# Designing a minibinder for a Theileria PITH domain-containing protein

Target, a PITH domain-containing protein from Theileria: MDVPTSLSEQVDKSSLECLNEDSLHRVTNTLTSGIDTYLQSSPGESEQLLVKYKFLNPVKIHSMIVKALPDGVASGTAPKILRLFINCEDLDFQDAESDPCTQELTLERSHVEAGERVLLRYVRFQNVNSLAVYVAENYGNESTKIAHIGLYGTTATSSKIENWKPTKEQEMQ

Starting minibinder: QNEEIRELQKELRRYQQLREYYKERLERSHDSEEQQELEQIIREIDQKIEEIEDKLDAKYQEAFEQLEQ

The two are predicted to dock like this:
Amino acid sequence: MDVPTSLSEQVDKSSLECLNEDSLHRVTNTLTSGIDTYLQSSPGESEQLLVKYKFLNPVKIHSMIVKALPDGVASGTAPKILRLFINCEDLDFQDAESDPCTQELTLERSHVEAGERVLLRYVRFQNVNSLAVYVAENYGNESTKIAHIGLYGTTATSSKIENWKPTKEQEMQ
Amino acid sequence: QNEEIRELQKELRRYQQLREYYKERLERSHDSEEQQELEQIIREIDQKIEEIEDKLDAKYQEAFEQLEQ
Repeated sequence: MDVPTSLSEQVDKSSLECLNEDSLHRVTNTLTSGIDTYLQSSPGESEQLLVKYKFLNPVKIHSMIVKALPDGVASGTAPKILRLFINCEDLDFQDAESDPCTQELTLERSHVEAGERVLLRYVRFQNVNSLAVYVAENYGNESTKIAHIGLYGTTATSSKIENWKPTKEQEMQ
Repeated sequence: QNEEIRELQKELRRYQQLREYYKERLERSHDSEEQQELEQIIREIDQKIEEIEDKLDAKYQEAFEQLEQ
């Protein structure tokens, strides 16, 4: 069992996309941990966002950070309800709203303002090639603003134990 | 400890496969009494899957806590 670390180097940044992003505040702004730049949902559209990650290698995801702007809860622009989907590269907004998700998260003030890590249900995130993060609801504004999204875990395939096939009775007992 | 995790992972995969089998049968069923029986079986399988997932998450949490020490 490896200690979870930032997965930032495992994200395929060339394939990172987000549906409904504002062209002046794109999803790549969430790759840095500061609050100087941010992702915003397109003004005059909806509050929903659908962020799509592809990984260079399969990963195990342990936890995440979703950081809003400092006033995001009070202004209502902070994300509140996330629905997560693993290995669903072709997801659209209708699918993200109606399909069973891997996990649904409710983000509290401590998560979005203080950057407290949100623990994921690790058993469900053991072999992830892609992750869709659907922002279904925010704190009440017509648009959503996200300063940072951090993913934490390990690669799924690097363990020698996982690559070693037992030839003795140990595996079956 | 790693052996316990592997056994639970095998058990989880077995129930997930069983769930898929009954889901396919439900989709092809035209008899309302059979549909009700299949739906009940799937609910029981889903309950078992949740139990196994809870045990796995507890084992993972224990392992992570040991790494922090």

The site combines the target's N-terminus (Met1 to Pro4), His62 on a strand, and a loop and helix around Arg121, Tyr122, Val123 and Arg124. The binder meets it with helix 2. Its Glu50, Glu53, Asp54 and Asp57 form salt bridges in the arginine region, Leu56 lies against Val123, and Tyr60, Ala63, Phe64 and Leu67 cover the surface around Met1.

All structures and binding effects here are computed, and would take experiments to confirm. Each variant is compared with the parent, the best design so far.

## The arginine pair and outlying positions

What happens with E50H and D57N? The variant ranks about the same. The binder's His50 only grazes the target's Arg121 and Arg124, where Glu50 formed salt bridges. Asn57 trades its bridge to Arg121 for packing, keeps the hydrogen bond to the Val123 backbone and adds one to the Tyr122 backbone. Either the effects cancel or these charges matter little.

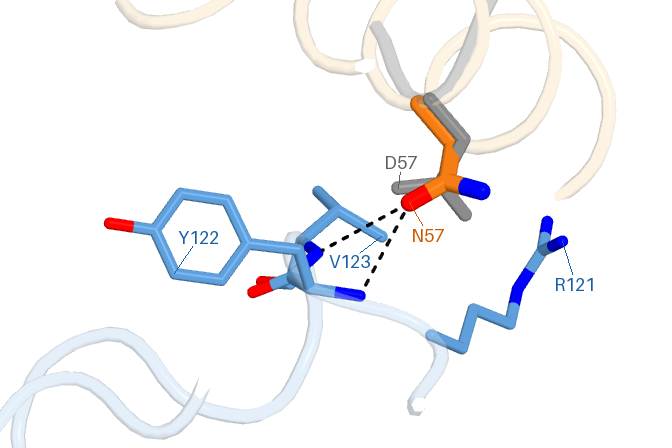
D57N near the target's Arg121, Tyr122 and Val123, with the old side chain gray, the new one orange and target residues blue. Dashes in these pictures mark polar contacts in a single prediction; the text counts only contacts that most of the models share.

How do K10A and E65A fare? Predicted affinity is essentially unchanged. Neither binder position, in helix 1 and helix 2 respectively, touches the target steadily before or after.

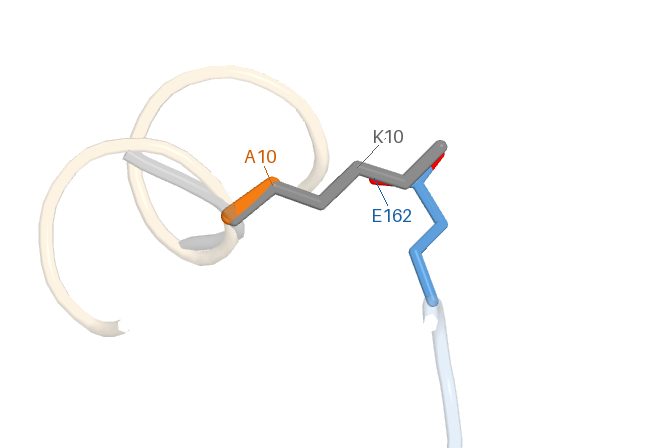
K10A with the target's Glu162.

What about E50M with E53D? The pair is predicted to weaken binding greatly. The binder's Met50 has no steady contact, and the shorter Asp53 keeps the target's Val123 and Arg124 but loses Arg121. The pose shifts, separating Asp57 from Val123 and Leu67 from Met1. Trimming neighboring acids together may loosen the helix's hold on the arginines.

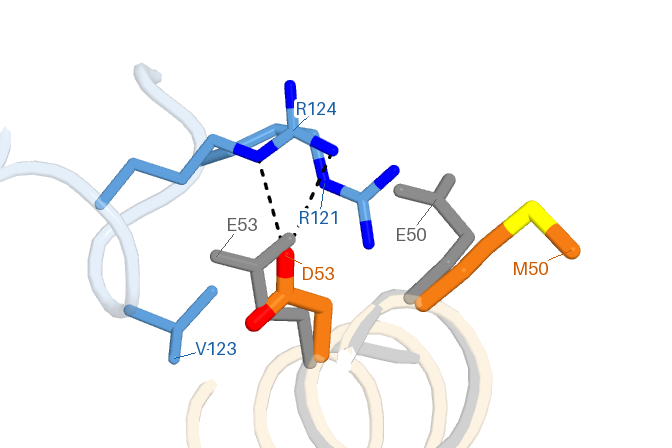
E53D and E50M with the target's Arg121, Val123 and Arg124.

## The end and middle of helix 2

Where do F64Q and L67V leave the design? It ranks far worse, and cannot be placed on the target with confidence. In the parent, Phe64 rests against the target's Met1, Pro4, His62 and Tyr122, and Leu67 against Met1 and Val3. A polar glutamine and a shorter valine probably cover this largely nonpolar patch poorly.

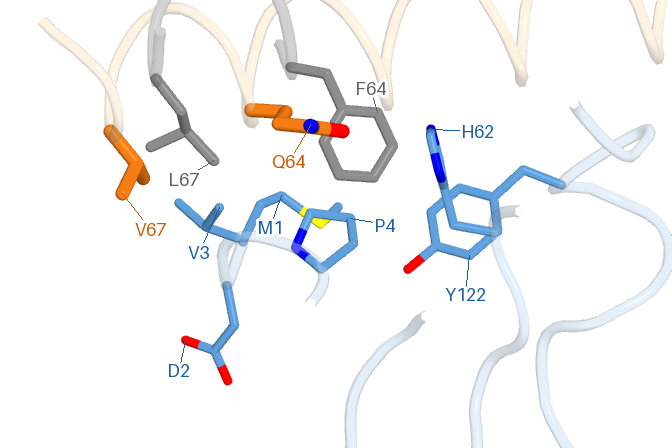
F64Q and L67V with the target's Met1 to Pro4, His62 and Tyr122.

What do E3A and E50L do? Predicted affinity holds level. Binder position 3 has no steady contact either way, and Leu50 merely brushes the target's arginines. The Glu50 salt bridges thus appear dispensable in this parent, which points to E53D, or the combination, as the earlier problem.

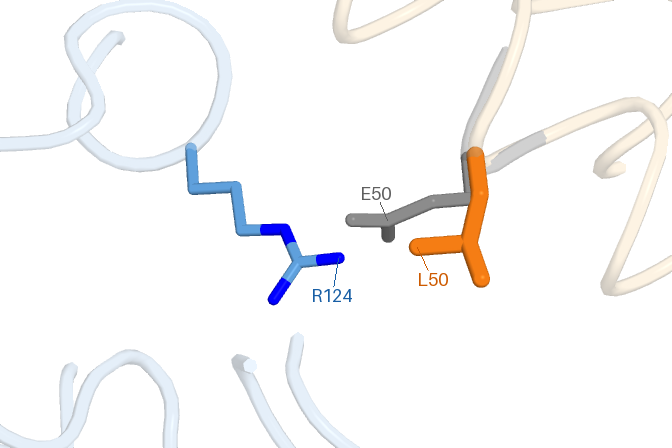
E50L with the target's Arg124.

How does E3H with D57F compare? This variant is expected to be a much weaker binder. His3 makes no steady contact. The binder's Phe57 lies against the target's Leu119, Leu120 and Arg121, but gives up the salt bridge and the hydrogen bond to the Val123 backbone. Since asparagine is tolerated here, bulk or the missing hydrogen bond is a likelier cause than lost charge.

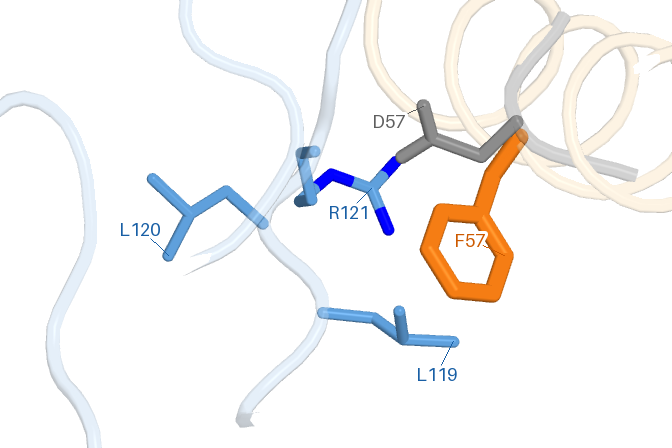
D57F with the target's Leu119, Leu120 and Arg121.

What follows from R13A and D57Q? They are predicted to strengthen binding, and both pass into the new parent. Helix 1 position 13 has no steady contact before or after. The binder's Gln57 leans on the target's Arg121 and hydrogen-bonds to the backbones of Tyr122 and Val123, although Arg121 loses its bridges to positions 53 and 57. Asn57 has the same partners without a gain, so glutamine's extra reach may help, but R13A could also contribute.

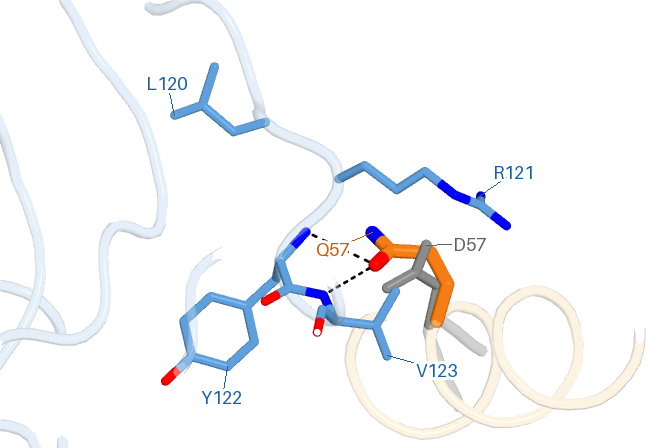
D57Q with the target's Leu120, Arg121, Tyr122 and Val123.

What is the effect of Q35R and E44R? The ranking hardly moves. Both lie earlier in the binder's helix 2, and neither engages the target steadily, whichever residue is present.

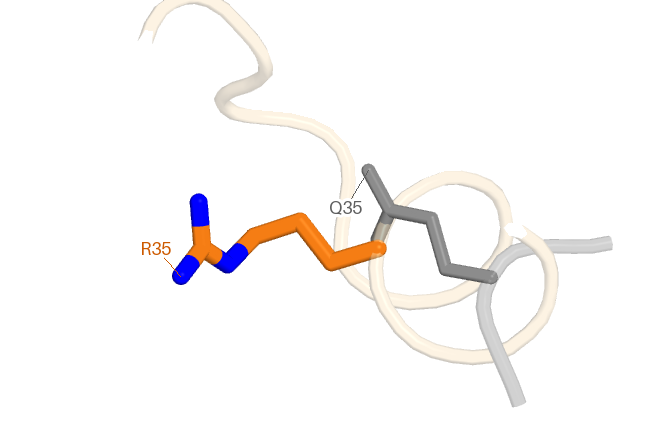
Q35R, with no target residue close enough to draw.

How does the design respond to L56Y and Q57R? Predicted affinity falls sharply, and no reliable pose emerges. The binder's Leu56 sits against the target's Val123, where tyrosine may be too large. Arg57 replaces the backbone-binding glutamine and would bring positive charge near Arg121. Either edit could be responsible.

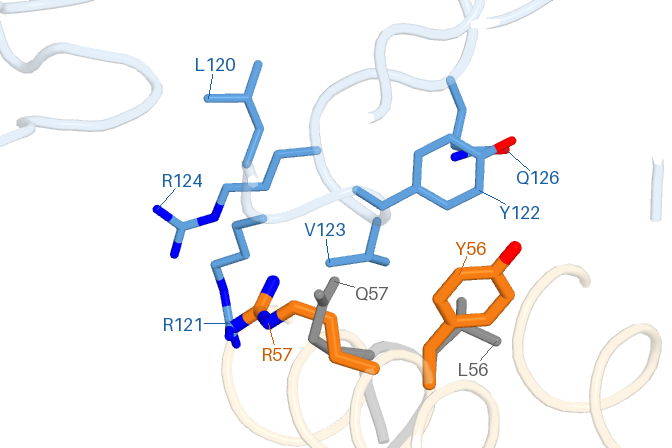
Q57R and L56Y with the target's Leu120 to Arg124 and Gln126.

What comes of Y60V and F64W? The variant ranks far worse, with its placement uncertain. The parent's Tyr60 spans the target's Met1, Tyr122 and Val123, with Phe64 a helical turn along. Valine could leave a gap and tryptophan could crowd the patch, though their effects cannot be separated.

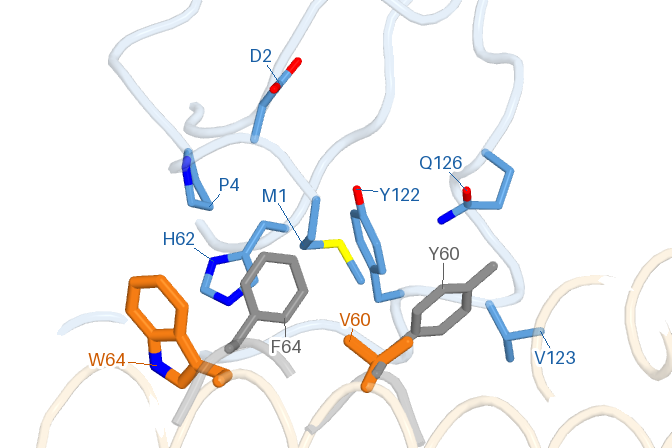
F64W and Y60V with target residues including Met1, Pro4, His62, Tyr122 and Val123.

What about Q61E and E68M? Predicted affinity rises, and both edits are carried forward. Binder position 61 still lacks a steady contact, but Met68 settles against the target's Pro4, which Glu68 did not engage. Leu67 moves from Met1 to Asp2 while keeping Val3. Extended nonpolar packing is a plausible reason, although Q61E may share the credit.

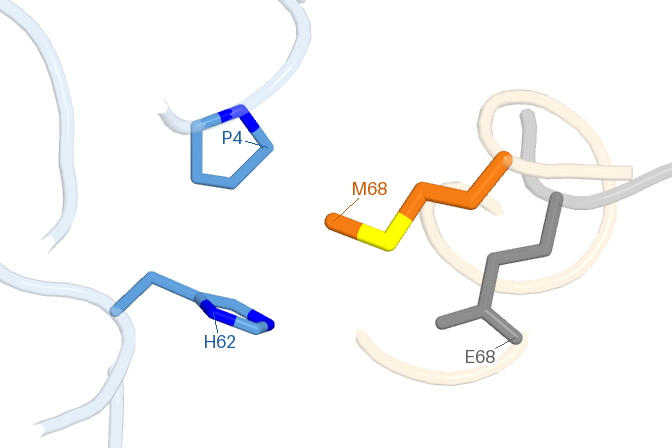
E68M with the target's Pro4 and His62.

## Around Val123, Arg124 and the edges of the site

How do L12Q and E53V perform? Together they are predicted to weaken binding substantially. Position 12 in the binder's helix 1 only skims the target's Val123 in either form. Val53 keeps Val123 but loses the packing and salt bridge with Arg124. That loss may explain the drop, though a polar Gln12 could also disturb the binder's fold.

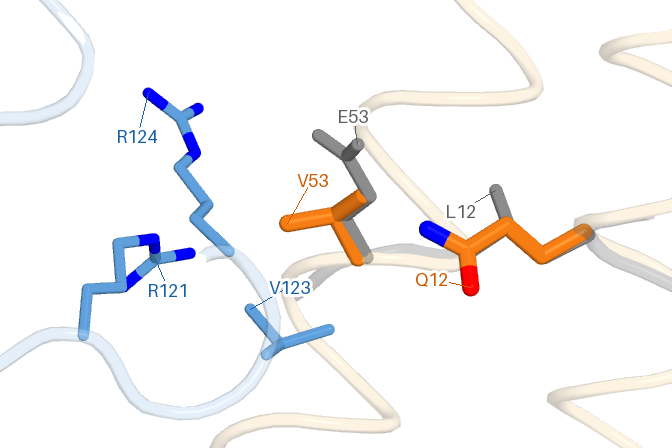
E53V and L12Q with the target's Arg121, Val123 and Arg124.

What happens with E50D and L56M? The variant ranks worse. The binder's shorter Asp50 bridges to the target's Arg124 but no longer to Arg121. Met56 still meets Val123, and Gln57 gains a hydrogen bond to the Leu120 backbone. Given the earlier tolerance at position 50, these contacts do not clearly explain the decline.

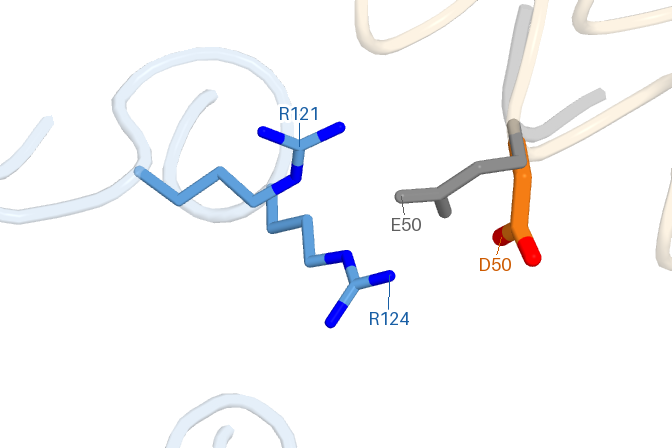
E50D with the target's Arg121 and Arg124.

Where do Q17G and Q40R lead? Predicted affinity stays about level, so the parent is kept. Neither position starts with a steady contact, and Arg40 gains none. In the binder's helix 1, Gly17 now grazes the target's Trp164, Arg14 and Leu18 pack against it, and Leu18 also reaches Pro166. This extra surface brings no evident benefit.

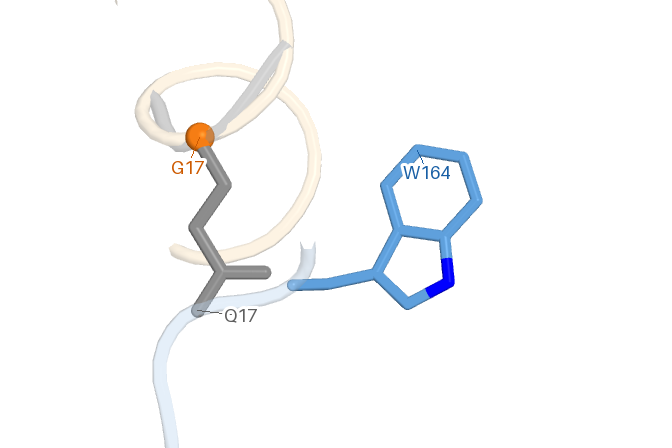
Q17G with the target's Trp164.

What do L56Y and M68F do? The result is expected to be a far weaker binder, and has no dependable pose. Rings replace the binder side chains that meet the target's Val123 and Pro4. Both variants carrying Tyr56 fare badly, suggesting crowding at Val123, but Phe68 is not cleared.

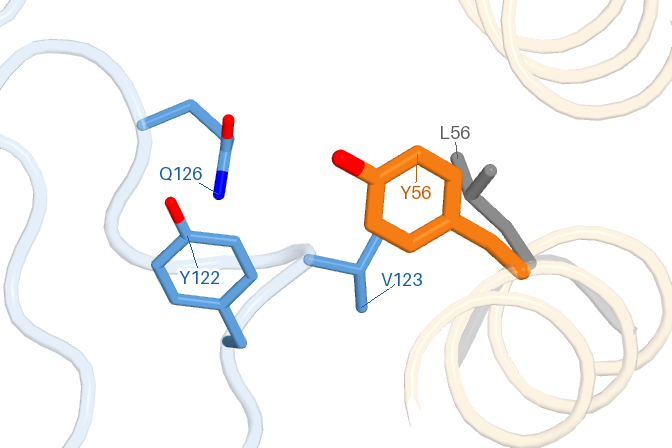
L56Y with the target's Tyr122, Val123 and Gln126.

How does E50D with E53Q compare? Predicted affinity falls. The binder's Asp50 again bridges only to the target's Arg124. Gln53 keeps Val123 but holds Arg124 through a hydrogen bond instead of a salt bridge. A neutral amide may grip the arginine less well, though E50D, shared with another lower-ranked variant, could contribute.

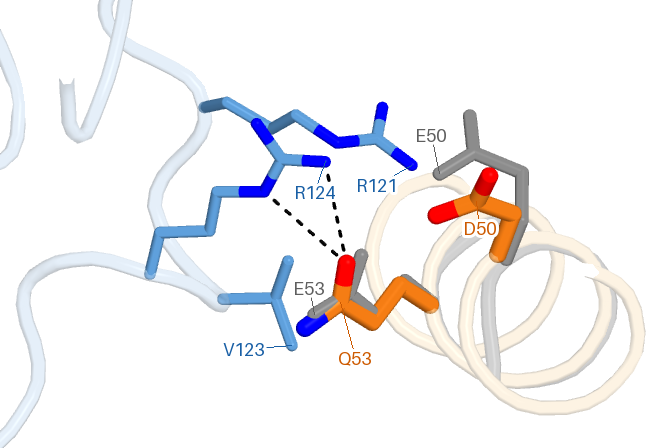
E53Q and E50D with the target's Arg121, Val123 and Arg124.

## The resulting design

The best design carries R13A, D57Q, Q61E and E68M. It ranks far better than the start, with a confidently predicted interface.

Its sequence is: QNEEIRELQKELARYQQLREYYKERLERSHDSEEQQELEQIIREIDQKIEEIEDKLQAKYEEAFEQLMQ

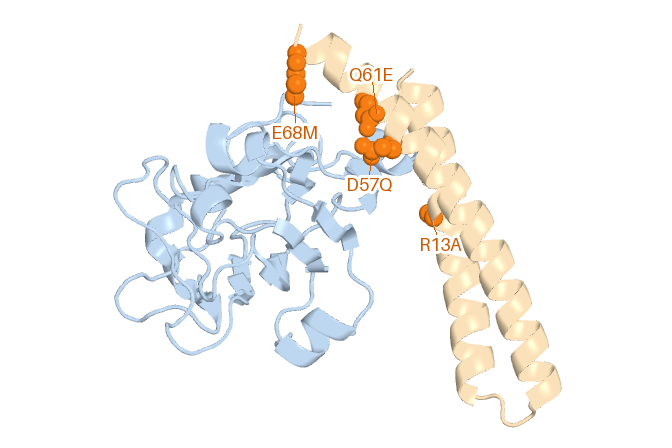
The final complex, with the target pale blue, the binder pale orange and side chains that differ from the start as orange spheres.

## What this target wants

The predictions favor a helix that is acidic beside the target's arginines and nonpolar or aromatic toward its N-terminus. On the binder, they favor Glu53 for Arg124, Leu56 for Val123, and Gln57 for the backbones of Tyr122 and Val123. Glu50 is more negotiable, and Asp54 bridges to Arg121 but is never varied. Farther along, they favor Tyr60 and Phe64 around Met1 and Tyr122, Leu67 by Val3, and Met68 on Pro4.

Because the edits come in pairs, the cautions are inferences. The predictions disfavor shortening or neutralizing Glu53, aspartate at 50, tyrosine at 56, phenylalanine or arginine at 57, and reshaping the cluster of Tyr60, Phe64 and Leu67.